The target was barstar, the RNase (barnase) inhibitor, from Zymobacter palmae.

Target sequence: MSIAIIEGKAIEKEKDVYVQVASQIDFGVGYGYNYHAFLDRLGYDLERPIHIVWKDHAVSKDVLGRDFDRLVDLMEQIKRDDERFCPEGERFTFSLE

Starting nanobody, numbered sequentially along the chain: QVQLVESGGGVVQAGGSLRLSCAASGSVDSIKRMAWYRQAPGNVRRLVAAIRVKSGRTNYEDSVRGRFTISRDNAENTVSLQMNSLKPEDTAIYYCNVAHYDYDTGLIVESWGQGTQVTVSS

The two are predicted to dock like this:
């Protein structure tokens, strides 16, 4: 199980999310710290299971606005995709706290 | 955009084999996962097998595990499904499916082939 915690109070820009997660889960060489690279790693490249906890997410939403919503939508899409293609216990999941 | 063309369907006796192929064209570098689904008459379309492009990780529906093999040819952007030990219950229309990155929206979208009929007679 790979687990990463996003400290929502420490998020000032979108890239901070990519940096925090990659500091806790090995995203491999050549990781670009951007939306598409995050999508590639979490959705298709990395071994399961993976769990992300976004602590104090409301603070992050206030700071990031629509970029927060896009990142949550991305993670929801990945979670739903894994429900179709992966057995239980071998999935990407996340929680907003 | 990604376009998909399936081939290899047909009629085969129970216990026989078929190999399905799906050729992808267009924005093929954006493809993240390729899959085969099937749909028997009066039923919903169900996942058969999938392969993730970069990792090569595969997943199979339980009823085909050990009989079907999904594989991918990077050079030709094709995905194949080798179907061995075929049974009458494998009769269905088989659809190629890909998940690919849409650079305009920044989201993953799915594309579907037209389907190819597989009929297994006893």
């Amino acid at each position: 199980m790979s687990i990463a915690i996003i400290e929502g109070k420490a998020i000032e820009k979108e890239k901070d999310v990519y940096v925090q997660v990659a500091s806790q889960i090995d995203f491999g060489v050549g990781y670009g710290y951007n939306y598409h690279a995050f999508l590639d790693r979490l959705g298709y490249d990395l071994e399961r299971p993976i769990h992300i906890v976004w602590k104090d997410h409301a603070v992050s939403k206030d700071v990031l606005g629509r970029d927060f919503d896009r990142l949550v939508d991305l993670m929801e899409q990945i979670k739903r995709d894994d429900e179709r293609f992966c057995p239980e216990g071998e999935r990407f999941t996340f929680s907003l706290e | 955009q990604v376009q998909l063309v399936e081939s290899g369907g047909g009629v085969v006796q129970a216990g026989g084999s078929l190999r399905l192929s799906c050729a992808a064209s267009g924005s093929v570098d954006s493809i993240k996962r390729m899959a085969w689904y099937r749909q028997a008459p009066g039923n919903v379309r169900r996942l058969v097998a999938a392969i993730r492009v970069k990792s090569g990780r595969t997943n199979y529906e339980d009823s085909v595990r050990g009989r079907f093999t999904i594989s991918r040819d990077n050079a030709e952007n094709t995905v194949s499904l080798q179907m061995n030990s075929l049974k009458p219950e494998d009769t269905a229309i088989y659809y190629c499916n890909v998940a690919h990155y849409d650079y305009d929206t920044g989201l993953i979208v799915e594309s579907w082939g037209q389907g190819t009929q597989v009929t297994v007679s006893s």

All structures and effects on binding described here came from computation, and none was measured.

The first step, Y to E at position 103 in the binder's CDR3, left computed binding about unchanged. The tyrosine had rested against target H36, whereas the glutamate found no steady partner. Binder L107 meanwhile gained contact with target Q77, which may have offset the loss. The starting design remained the best so far.

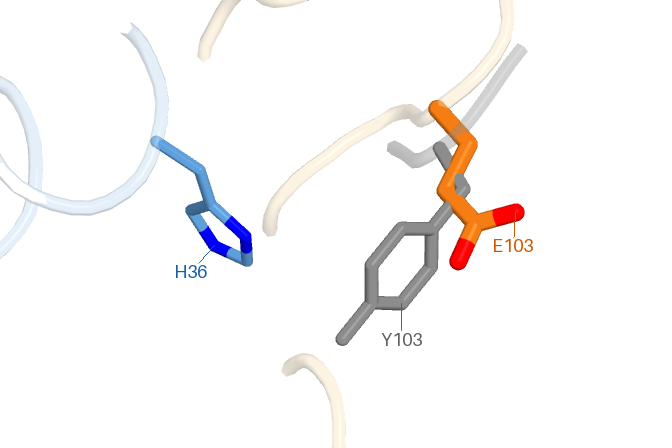
Y to E at binder position 103 beside target H36, with the old side chain gray, the new one orange and target residues blue. In every panel, a dashed line is a polar contact in that particular model; a bond that most other predictions lack is treated as absent in the text.

Replacing R with Y at position 57, in CDR2, was predicted to diminish binding. The arginine had hydrogen-bonded to the backbone of target L46, although it lay near the similarly charged target R48. The tyrosine variant could not be docked with confidence, so its contacts offered no explanation, and it was dropped.

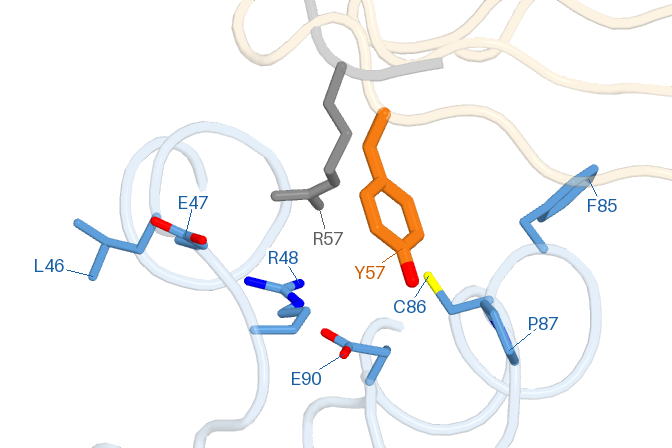
R to Y at binder position 57, with target L46, R48, F85 and C86.

R to A at position 57 was computed to be unfavorable. Alanine removed the like-charge pairing with target R48, but it also gave up the bond to target L46 and made no lasting contact. Binder Y101 gained a hydrogen bond to target H36, evidently too little compensation, and the arginine stayed.

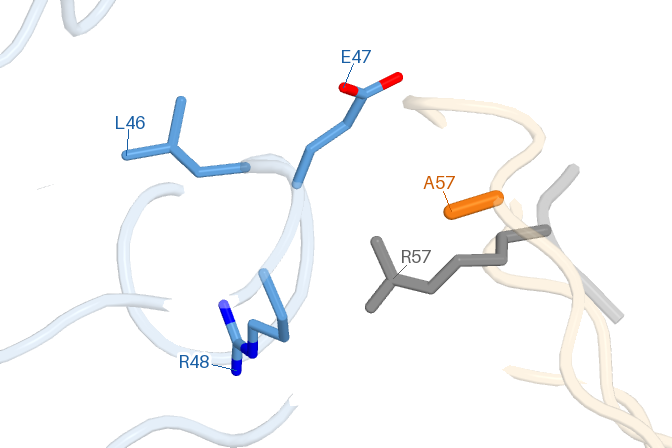
R to A at binder position 57, with target L46, E47 and R48.

With K to R at position 54 in CDR2, plus Y to K at position 103 and E to Y at position 110 in CDR3, computed binding went down. Binder R54 preserved the lysine's salt bridge to target D45, while K103 lost touch with target H36. Binder Y110 hydrogen-bonded to target D81, ending a like-charge pairing there but sacrificing a salt bridge to target R84. No single replacement could be blamed, and none was kept.

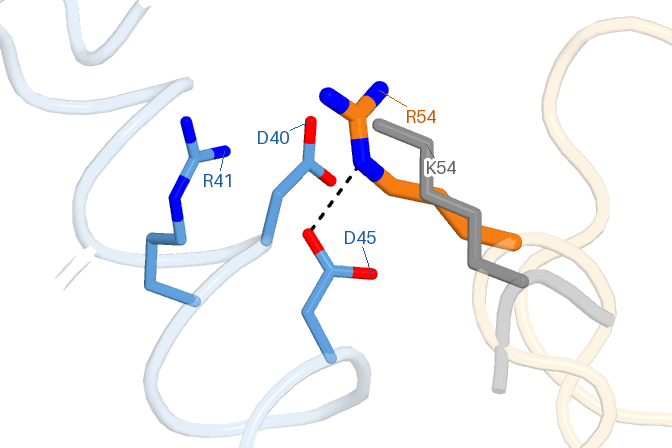
K to R at binder position 54, with target D40, R41 and D45.

The variant with I to L at position 108, in CDR3, was predicted to bind far worse and was discarded. Isoleucine had nestled against target L39 and Y44, with its backbone hydrogen-bonded to target Q77. Leucine yielded no reliable model of the complex. The two are equally large and hydrophobic, so shape was the likely issue.

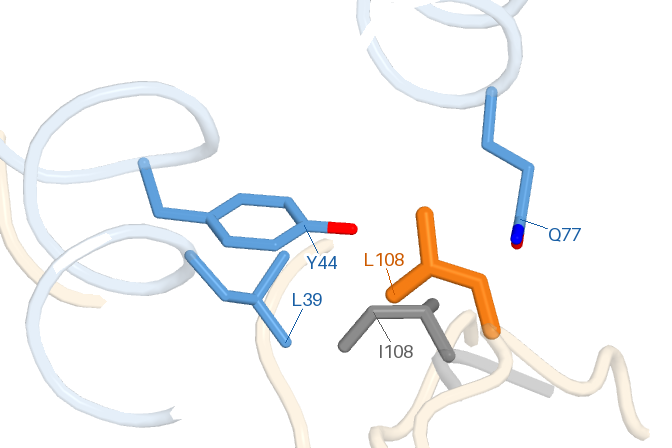
I to L at binder position 108, with target L39, Y44 and Q77.

Computed binding went down sharply with N to E at position 59, in CDR2. Asparagine had lain against target F85 and hydrogen-bonded to its backbone. Glutamate left the binding mode uncertain, perhaps because a longer, charged side chain cannot replace the amide as a hydrogen-bond donor. The asparagine was retained.

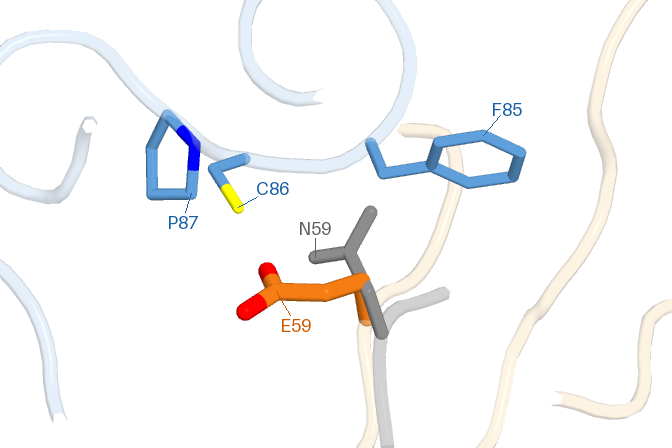
N to E at binder position 59, with target F85, C86 and P87.

A to V at position 35, in CDR1, was predicted to diminish binding and was not adopted. Alanine had only grazed target F85, and valine made fuller contact. That gain did not explain the result, though the extra bulk may have crowded a ring already surrounded by binder side chains.

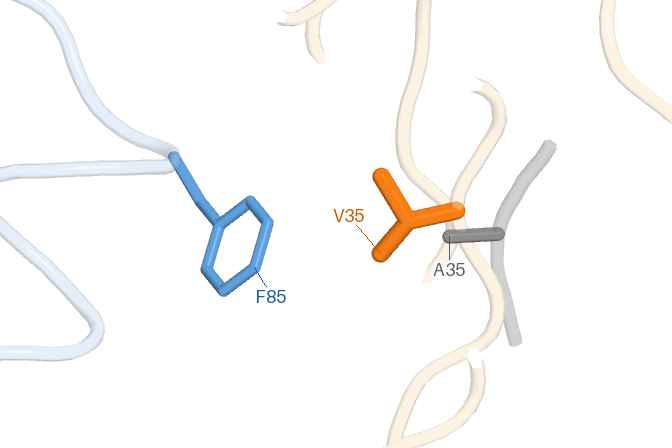
A to V at binder position 35, with target F85.

I to V at position 108 made little difference to predicted binding. Valine preserved both the packing with target L39 and Y44 and the backbone bond to target Q77. Like isoleucine, and unlike leucine, it branches at the beta carbon, suggesting that this shape mattered more than length. Isoleucine stayed in place.

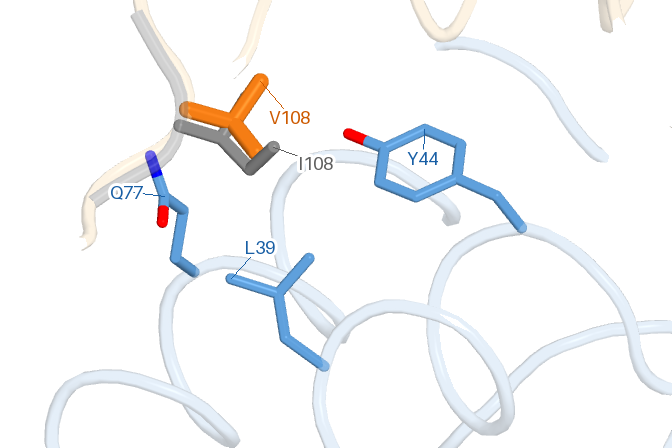
I to V at binder position 108, with target L39, Y44 and Q77.

The next step, G to V at position 106 in CDR3, was computed to be unfavorable. The glycine's backbone had hydrogen-bonded to target Y35, while the valine variant had no dependable placement. Glycine permits tight turns and close approaches that valine could have hindered. The starting design was still the best so far.

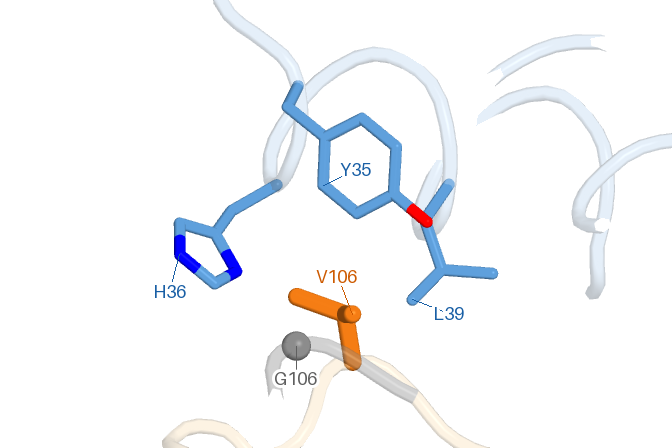
G to V at binder position 106, with target Y35, H36 and L39.

S to N at position 55, in CDR2, was predicted to boost binding. Serine had merely brushed target Y44 and D45, but asparagine hydrogen-bonded to the D45 backbone. Its longer polar side chain apparently bridged a gap that serine could not. This variant became the best design so far.

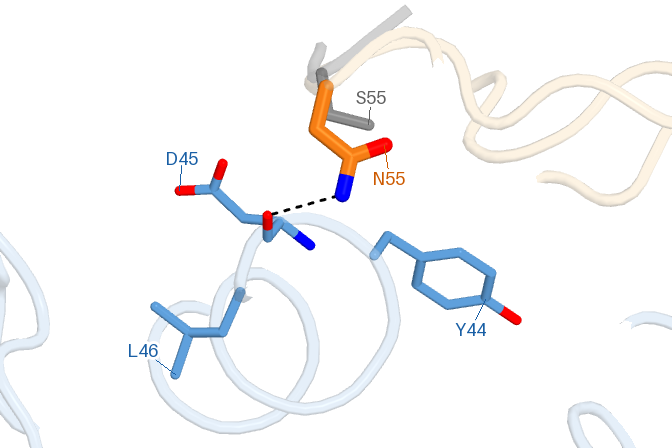
S to N at binder position 55, with target Y44, D45 and L46.

On that background, R to I at position 57 sent computed binding up sharply, and the replacement was carried forward. Arginine had by then been making only glancing contact with target R48 and E90, whereas isoleucine settled against target R48 and C86. Given the tyrosine and alanine results, removing the charge seemed insufficient, and a compact hydrophobic group of the right size probably mattered. Elsewhere, binder K32 traded a hydrogen bond to target H36 for a salt bridge to target D45, and binder N55 and N59 bonded to the backbones of target L46 and R84, respectively.

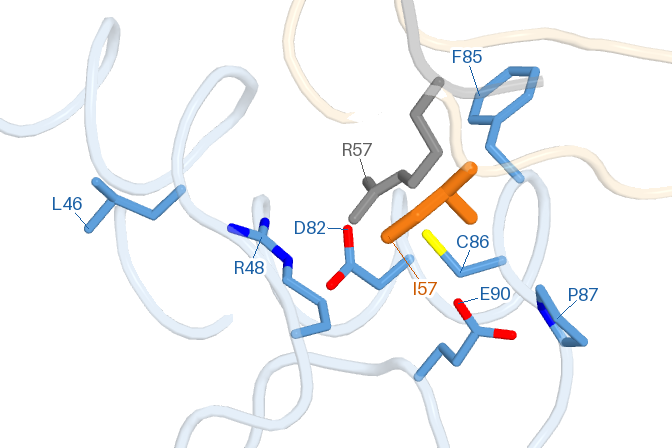
R to I at binder position 57, with target L46, R48, F85 and C86.

With G to A at position 106, the nanobody was predicted to bind worse than the best design so far. The glycine's backbone now hydrogen-bonded to target H36, and alanine kept that bond while adding side-chain contact with the histidine. These contacts did not account for the decline. Together with the valine result, it suggested that the loop needed the flexibility of glycine, which was retained.

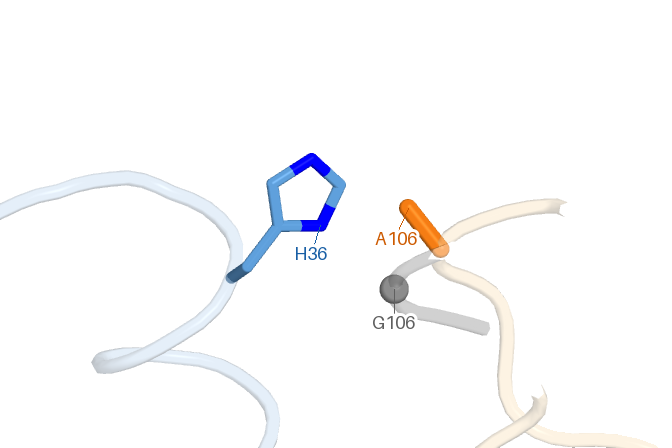
G to A at binder position 106, with target H36.

Combining Y to E at position 103, G to A at position 106 and V to T at position 109, all in CDR3, was computed to be unfavorable. Binder positions 103 and 109 had no steady partner before or after, and position 106 lost its backbone bond to target H36. The alanine was the natural suspect, having lowered predicted binding on its own. The set was dropped.

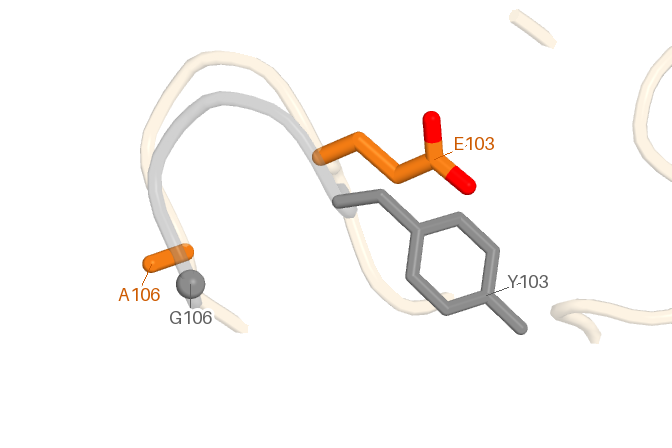
G to A at binder position 106 and Y to E at position 103, with the old binder laid onto the new pose and no target residue close enough to draw.

When I to L at position 108 was tried on the best design so far, computed binding went down. Leucine touched target Y44, as isoleucine had, and binder Y101 gained contact with target L39, but binder G106 lost its bond to target H36. Leucine may have shifted the loop, so the beta-branched residue was kept.

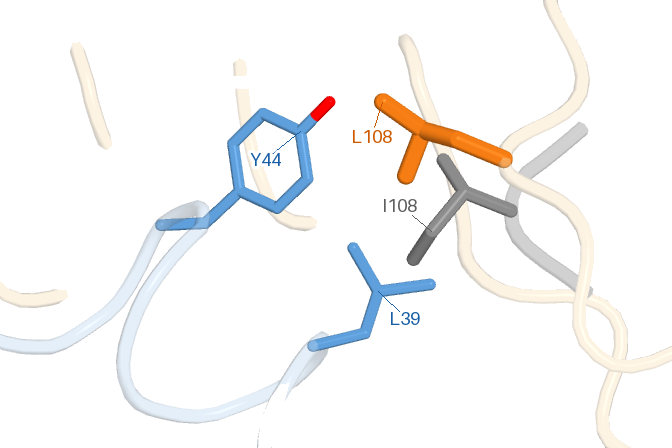
I to L at binder position 108, with target L39 and Y44.

I to A at position 57 was predicted to diminish binding greatly and was discarded. Without the isoleucine that had leaned on target R48 and C86, no trustworthy arrangement of the complex emerged. A methyl group was presumably too small to fill that space.

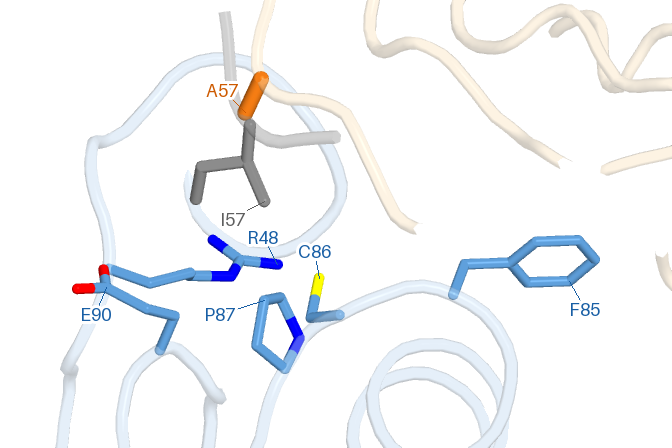
I to A at binder position 57, with target R48, F85 and C86.

A variant with R to L at position 33 in CDR1, N to M at position 55 in CDR2 and Y to V at position 101 in CDR3 was predicted to bind far worse. Binder R33 had lain against target F85, binder N55 had engaged target L46 and E47, and binder Y101 had skimmed target H36. The variant could not be positioned reliably, and the effects of its replacements could not be separated. None was carried forward.

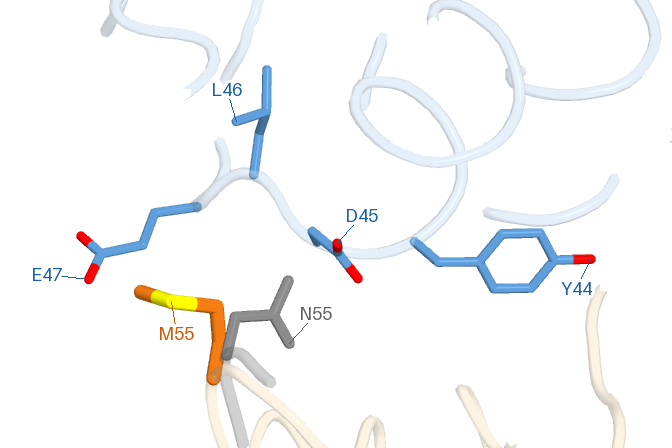
N to M at binder position 55, with the variant laid onto the earlier design's pose beside target D45, L46 and E47.

N to F at position 55 was computed to be strongly unfavorable. Asparagine had touched target E47 and hydrogen-bonded to the backbone of target L46. Phenylalanine contacted both residues, and binder I57 reached target P87, but the hydrogen bond was gone. Hydrophobic contact was apparently a poor substitute for satisfying that polar backbone, so asparagine stayed.

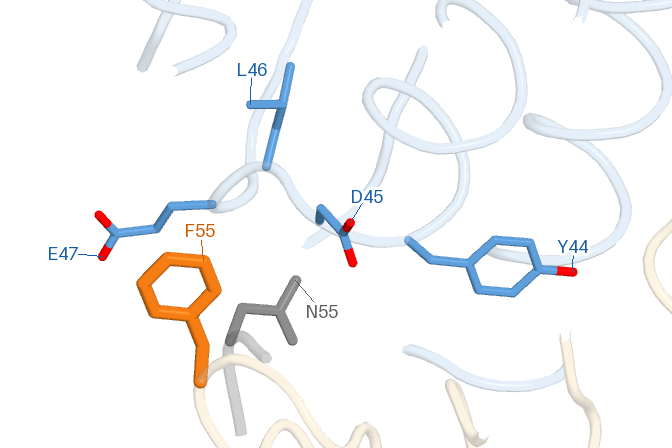
N to F at binder position 55, with target D45, L46 and E47.

Together, H to E at position 100, Y to E at position 103 and V to T at position 109, all in CDR3, were predicted to boost binding. Binder positions 100 and 109 lacked steady contacts before and after. Position 103, previously disengaged, now formed a backbone hydrogen bond to target H36 and lay against target H36, A37 and D40, despite sharing the aspartate's charge. Binder Y101 gained a bond to the target H36 backbone and contact with target L39 and D40. In exchange, binder G106 lost its bond to target H36, and binder R52 and I108 no longer packed with target Y44. The loop seemed to have reseated itself, but no single replacement could be credited, and all three were kept.

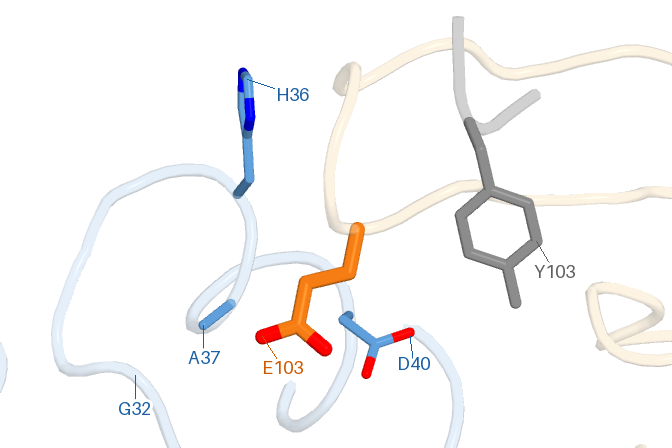
Y to E at binder position 103, with the old binder laid onto the new pose beside target H36, A37 and D40.

That variant was the best design overall, with a confidently modelled interface, and it was predicted to bind far better than the start. It carried N55, I57, E100, E103 and T109.

Final sequence: QVQLVESGGGVVQAGGSLRLSCAASGSVDSIKRMAWYRQAPGNVRRLVAAIRVKNGITNYEDSVRGRFTISRDNAENTVSLQMNSLKPEDTAIYYCNVAEYDEDTGLITESWGQGTQVTVSS

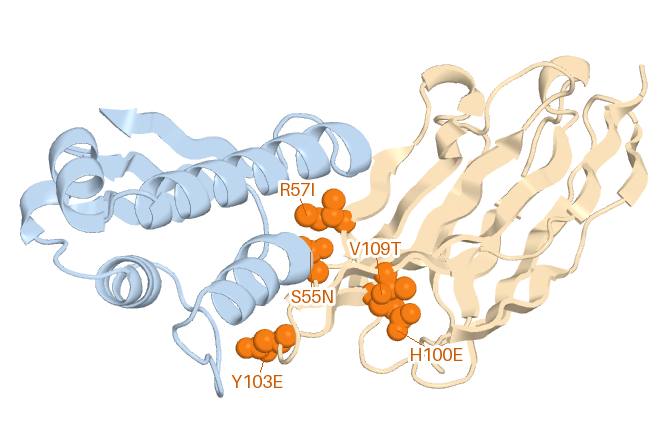
The whole final complex, with the target pale blue, the binder pale orange and side chains that differ from the start as orange spheres.

For this target, the predictions favored a CDR2 that combined backbone hydrogen bonds with closely fitted packing. That meant asparagine at binder position 55 for the target backbone around D45 and L46, a compact hydrophobe such as isoleucine at 57 against target R48 and C86, and asparagine at 59 beside target R84 and F85. The final model also enclosed target F85 with binder R33, L47 and A50, and paired binder K32 with target D40 and D45 and binder R52 with target D82, although these binder positions were never varied alone. In CDR3, binder Y101 and E103 covered the target helix around H36 to D40, and earlier steps favored glycine at 106 and a beta-branched residue at 108.

The predictions argued against phenylalanine at binder position 55, alanine or tyrosine at 57, glutamate at 59, valine at 35, alanine or valine at 106, and leucine at 108. Added contact alone was a poor guide, since it did not raise computed binding at positions 35 or 106.